# Reshaping a nanobody against a HicB family antitoxin

The target is a HicB family antitoxin from a type II toxin-antitoxin system of Gallionellaceae, and the sequence may cover just one domain.

Target sequence: MKTYDYAFRFTKEGDGWVITCRDLAEAISQAEAGEDRIEIAEGCLQAALESRIRDNEPLPIASKQRRGEVIISPPAATAAKGALYDAMREAGISKVELARKLGIDEKEVRRMLDAGHGTKLPRIAEAVEALGRHLHIALA

Starting nanobody (VHH): EVQLVESGGGLVQAGGSLRLSCAASGSIGSIENMGWYRQAPGKQRVVVASIISSGSTHYSNSVKGRFTISRDNAKNTVYLQMNSLKPEDTAVYYCWLDTSDFRFYWGQGTQVTVSS

Numbering runs sequentially along each chain, without an antibody scheme. Every structure here is predicted, and every binding outcome is computed from those models rather than measured.

The starting nanobody sits across several target strands and their neighboring loops. In CDR1, Glu32 forms salt bridges with target Arg9 and Arg66, and Asn33 hydrogen-bonds to the backbone of target Cys21. CDR2 covers target Ala25 and Glu26. In CDR3, Phe102 leans on target Arg9, Asp98 hydrogen-bonds to target Thr20, and Phe104 joins Trp96 and framework Tyr37 around target Ile28.

## 1. His58 to Tyr

Swapping His58 to Tyr in CDR2 is predicted to strengthen engagement with the target. Histidine touches target Glu26 and hydrogen-bonds to target Glu57. Tyrosine gives up that bond but lies against both Ala25 and Glu26, so the larger ring may seat this target loop better.

Other binder residues adjust: Val47 meets target Ile28, Ser50 bonds to the backbone of target Ala25, and Ile52 reaches target Arg22. Meanwhile, Glu32 loses target Arg9 and Asn33 leaves target Ala25. This variant becomes the current lead.

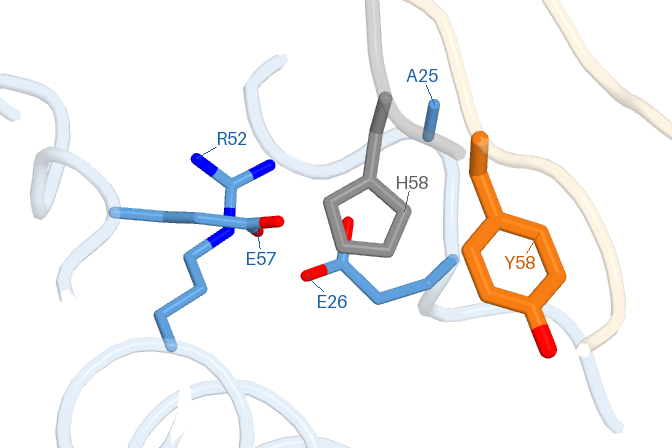
His58 to Tyr, with the old side chain gray, the new one orange, and target Ala25, Glu26, Arg52 and Glu57 blue. These views use one predicted model apiece and draw its polar contacts as dashes; the text goes by what most predictions agree on, which may be fewer bonds.

## 2. Ser100 to Asn

The Ser100 to Asn swap in CDR3 sharply reduces predicted affinity. Serine's backbone hydrogen-bonds to target Arg9, whereas asparagine only grazes Arg9 and Arg66. The binder also loses Asp98's salt bridge to target Arg9 and Asn33's bond to target Cys21. A larger side chain may unsettle this turn, and Ser100 stays.

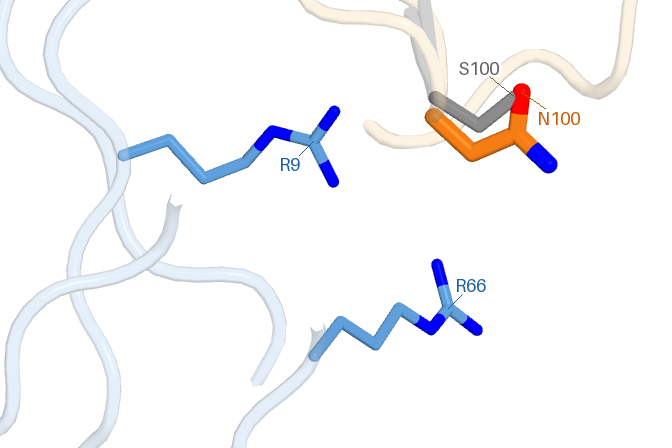
Ser100 to Asn beside target Arg9 and Arg66.

## 3. Ser100 to Glu

Consider Ser100 to Glu: relative to the current lead, modeled affinity falls steeply. Serine's backbone bond to target Arg9 gives way to a complex that cannot be placed reliably. An acid near two target arginines sounds attractive, but both larger replacements fare badly, suggesting that size or loop shape matters more than charge. The lead is unchanged.

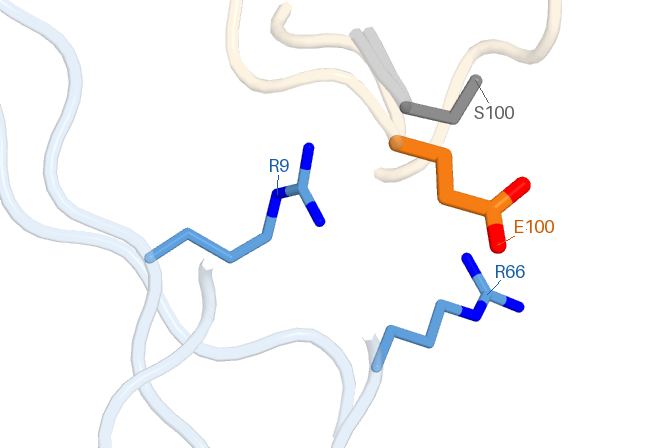
Ser100 to Glu, with the variant laid onto the earlier pose near target Arg9 and Arg66.

## 4. Phe102 to Tyr

The modeled complex suggests that Phe102 to Tyr, in CDR3, greatly loosens binding. Phenylalanine nestles against target Arg9, Gly68 and Glu69, while the tyrosine variant has no dependable placement. The added hydroxyl may lack room or a polar partner. Phe102 is retained.

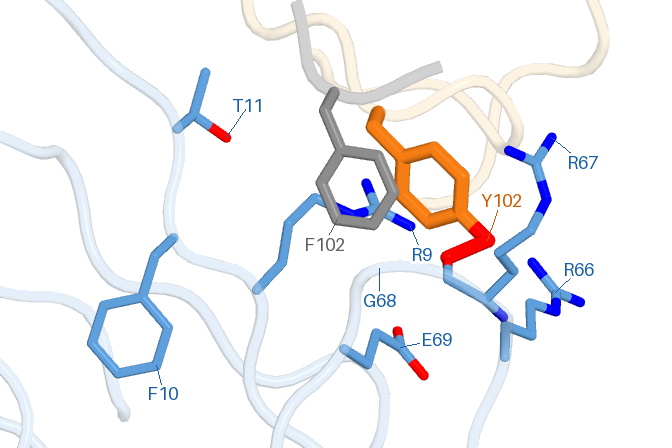
Phe102 to Tyr among target residues including Arg9, Gly68 and Glu69.

## 5. Ile52 to Leu

Ile52 to Leu, in CDR2, appears highly detrimental to predicted binding. Isoleucine fits against target Arg22, Asp23 and Ala25, but with leucine the docking becomes uncertain. The two are equal in size, so this loop probably cares where the side chain branches. The swap is dropped.

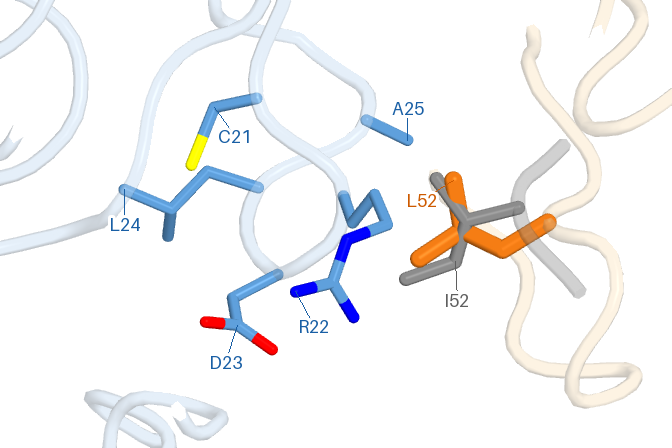
Ile52 to Leu along the target loop from Cys21 to Ala25.

## 6. Trp96 to Phe

With Trp96 to Phe in CDR3, engagement is expected to fade drastically. Tryptophan rests on target Ile28, and the variant finds no convincing orientation. A smaller ring may cover this hydrophobic strand residue too poorly. Trp96 stays.

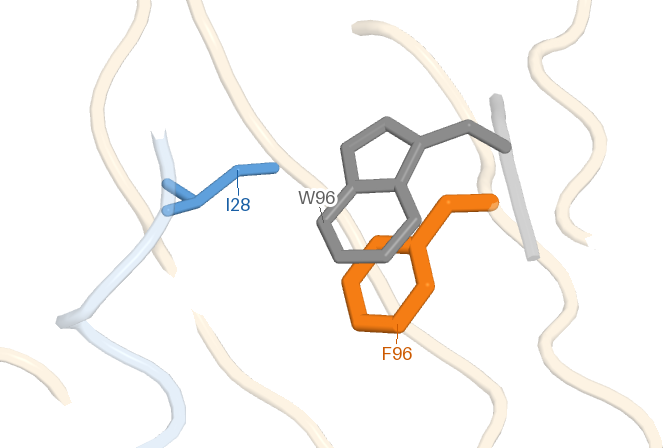
Trp96 to Phe next to target Ile28.

## 7. Tyr58 to Gln

The Tyr58 to Gln swap greatly reduces computed affinity. In place of the ring lying on target Ala25 and Glu26, glutamine hydrogen-bonds to the target backbone at Arg22 and Ala25 and touches Asp23.

The whole nanobody shifts. Its Asn61 gains a bond to target Glu57, but Val47 slides off target Ile28 and CDR1 loses contacts with target Cys21 and Arg22. The new hydrogen bonds apparently cannot repay the altered seating, and Tyr58 remains.

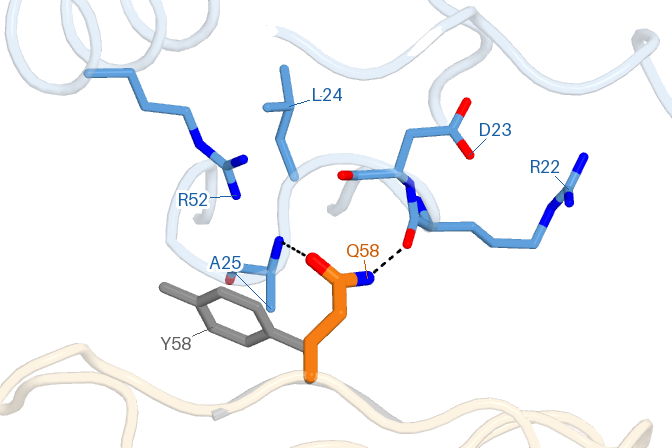
Tyr58 to Gln, with the old binder laid onto the new pose near target Arg22 through Ala25 and Arg52.

## 8. Arg103 to Ser

Take Arg103 to Ser in CDR3: predicted affinity ends up far below the current lead's. Either side chain only brushes target Thr11, although binder Val47 loses its contact with target Ile28. The local contacts do not explain so large a drop. Arg103 is kept.

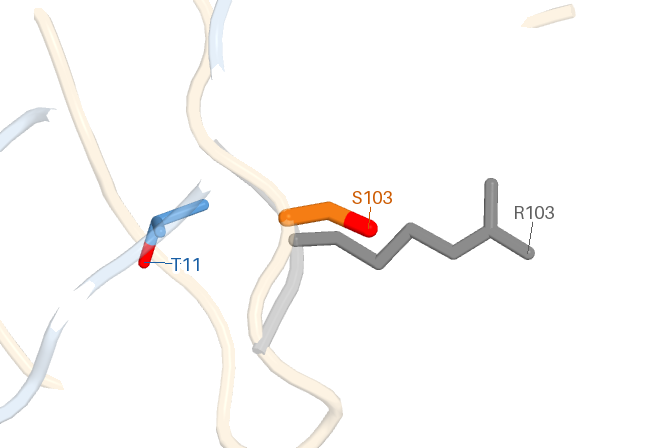
Arg103 to Ser near target Thr11.

## 9. Asp98 to Glu

Modeling suggests that Asp98 to Glu, in CDR3, severely weakens binding. Aspartate both forms a salt bridge with target Arg9 and hydrogen-bonds to target Thr20, whereas glutamate leaves the binding mode unresolved. Since the charge is conserved, the extra methylene probably spoils the geometry. The lead keeps Asp98.

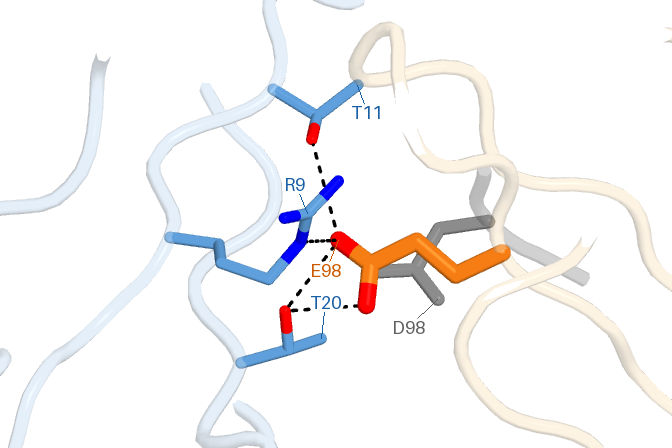
Asp98 to Glu with target Arg9, Thr11 and Thr20.

## 10. Trp96 to Met

Trp96 to Met looks very damaging to modeled binding. The indole's contact with target Ile28 again gives way to an unreliable complex. Together with the phenylalanine result, this suggests that hydrophobicity alone is insufficient and tryptophan's broad face matters. The swap is discarded.

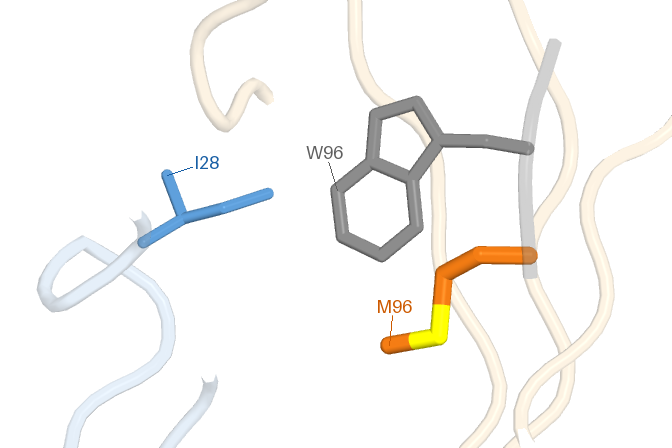
Trp96 to Met beside target Ile28.

## 11. Glu32 to Asp

Changing Glu32 to Asp in CDR1 is predicted to intensify engagement. In the current lead, glutamate touches target Arg22 and pairs with target Arg66. Aspartate keeps both and restores the salt bridge to target Arg9, although binder Ser100 loses its backbone bond to that arginine. The shorter acid seems better placed to serve both charges. Asp32 joins Tyr58 in the new lead.

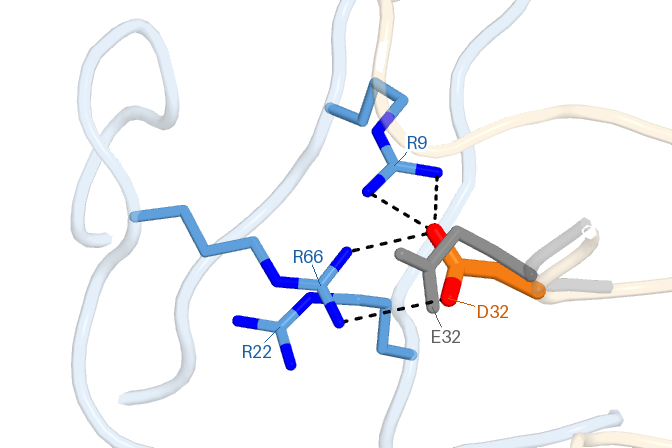
Glu32 to Asp among target Arg9, Arg22 and Arg66.

## 12. Phe104 to Arg

The Phe104 to Arg swap in CDR3 lowers expected affinity. Both side chains lie across target Thr11 and Val18, and binder Asp98 even gains contact with target Arg9. A flexible, charged chain probably suits this rather nonpolar strand surface less well than a ring. Phe104 stays.

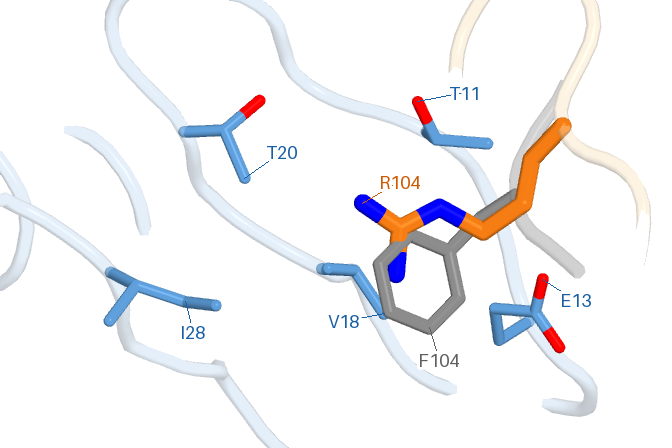
Phe104 to Arg with target Thr11, Glu13, Val18, Thr20 and Ile28.

## 13. Thr99 to Ser

Consider Thr99 to Ser in CDR3: computed affinity rises above the current lead's. Threonine's backbone hydrogen-bonds to target Arg9, while serine makes only glancing contact there, so the contacts do not account for the gain. Ser99 is carried forward with Asp32 and Tyr58.

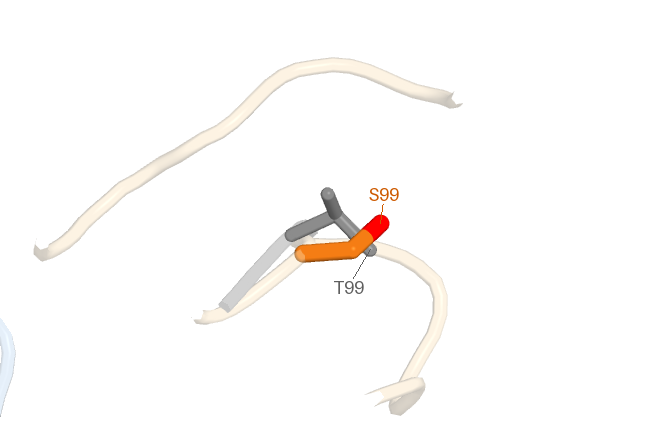
Thr99 to Ser, with no target residue close enough to draw.

## 14. Ser54 to Thr

The model suggests that Ser54 to Thr leaves binding about the same. Neither residue makes a lasting target contact from this CDR2 position, which may be why an added methyl matters little. The current lead keeps Ser54.

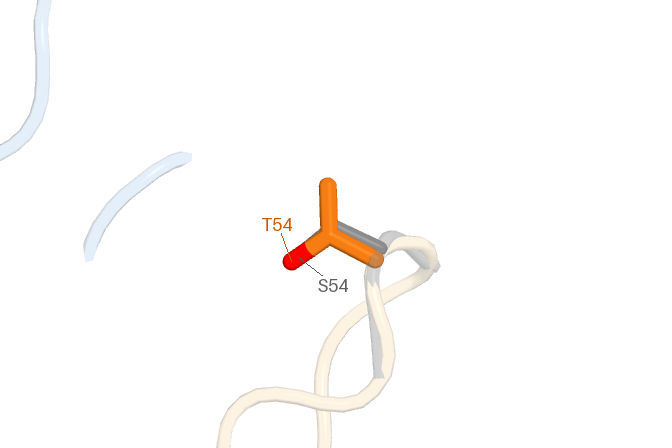
Ser54 to Thr, with no target residue near enough to show.

## 15. Arg103 to Gly

Arg103 to Gly appears detrimental to predicted binding. Arginine skims target Thr11, and glycine has no consistent contact. Elsewhere, binder Ile52, Asp98 and Phe102 lose packing against target Arg22, Thr20 and Arg9, respectively. Serine also cost a contact elsewhere, so arginine may support the binder's conformation. It is retained.

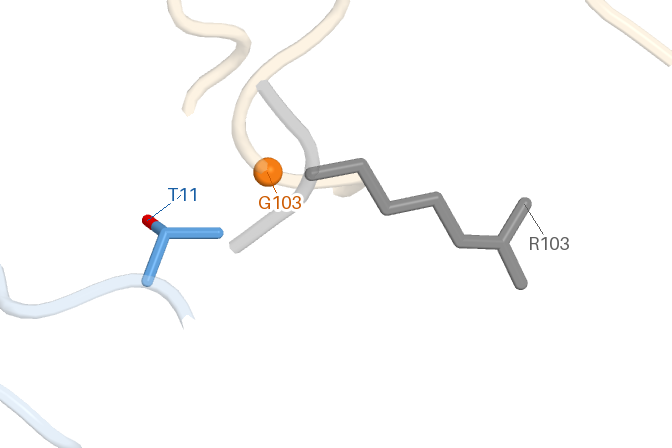
Arg103 to Gly near target Thr11.

## The resulting design and what the target wants

The best design combines His58 to Tyr, Glu32 to Asp and Thr99 to Ser. It is predicted to bind far better than the start, and its interface is modeled with confidence.

Final sequence: EVQLVESGGGLVQAGGSLRLSCAASGSIGSIDNMGWYRQAPGKQRVVVASIISSGSTYYSNSVKGRFTISRDNAKNTVYLQMNSLKPEDTAVYYCWLDSSDFRFYWGQGTQVTVSS

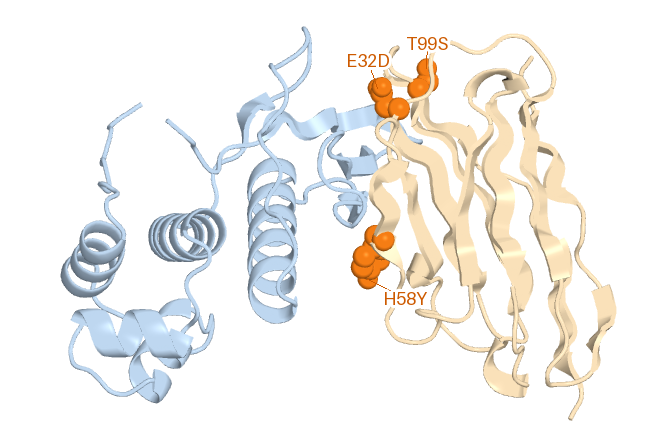
The final complex, with the target pale blue, the binder pale orange and the side chains changed from the start as orange spheres.

The predictions favor short acids facing the target's arginines: binder Asp32 for Arg9 and Arg66, and binder Asp98 for Arg9 and nearby Thr20. Along the target loop from Cys21 to Glu26, they favor the binder's beta-branched Ile52 and aromatic Tyr58, with Asn33 and Ser50 bonding to the target backbone.

Binder aromatics carry much of the rest: Trp96 on target Ile28, supported by framework Tyr37 and Val47; Phe102 on target Arg9 and Gly68; and Phe104 across target Thr11, Val18 and Ile28. Framework Trp106 adds a hydrogen bond to target Glu13. Within CDR3, the models also prefer serines at 99 and 100 and arginine at 103, despite their sparse contacts.

The predictions argue against enlarging binder residues 98 or 100, shrinking 96 or 103, or trading the rings at 58 and 104 for polar chains. Even conservative swaps deserve caution, since a moved branch at 52 or an added hydroxyl at 102 is enough to undermine the modeled interface.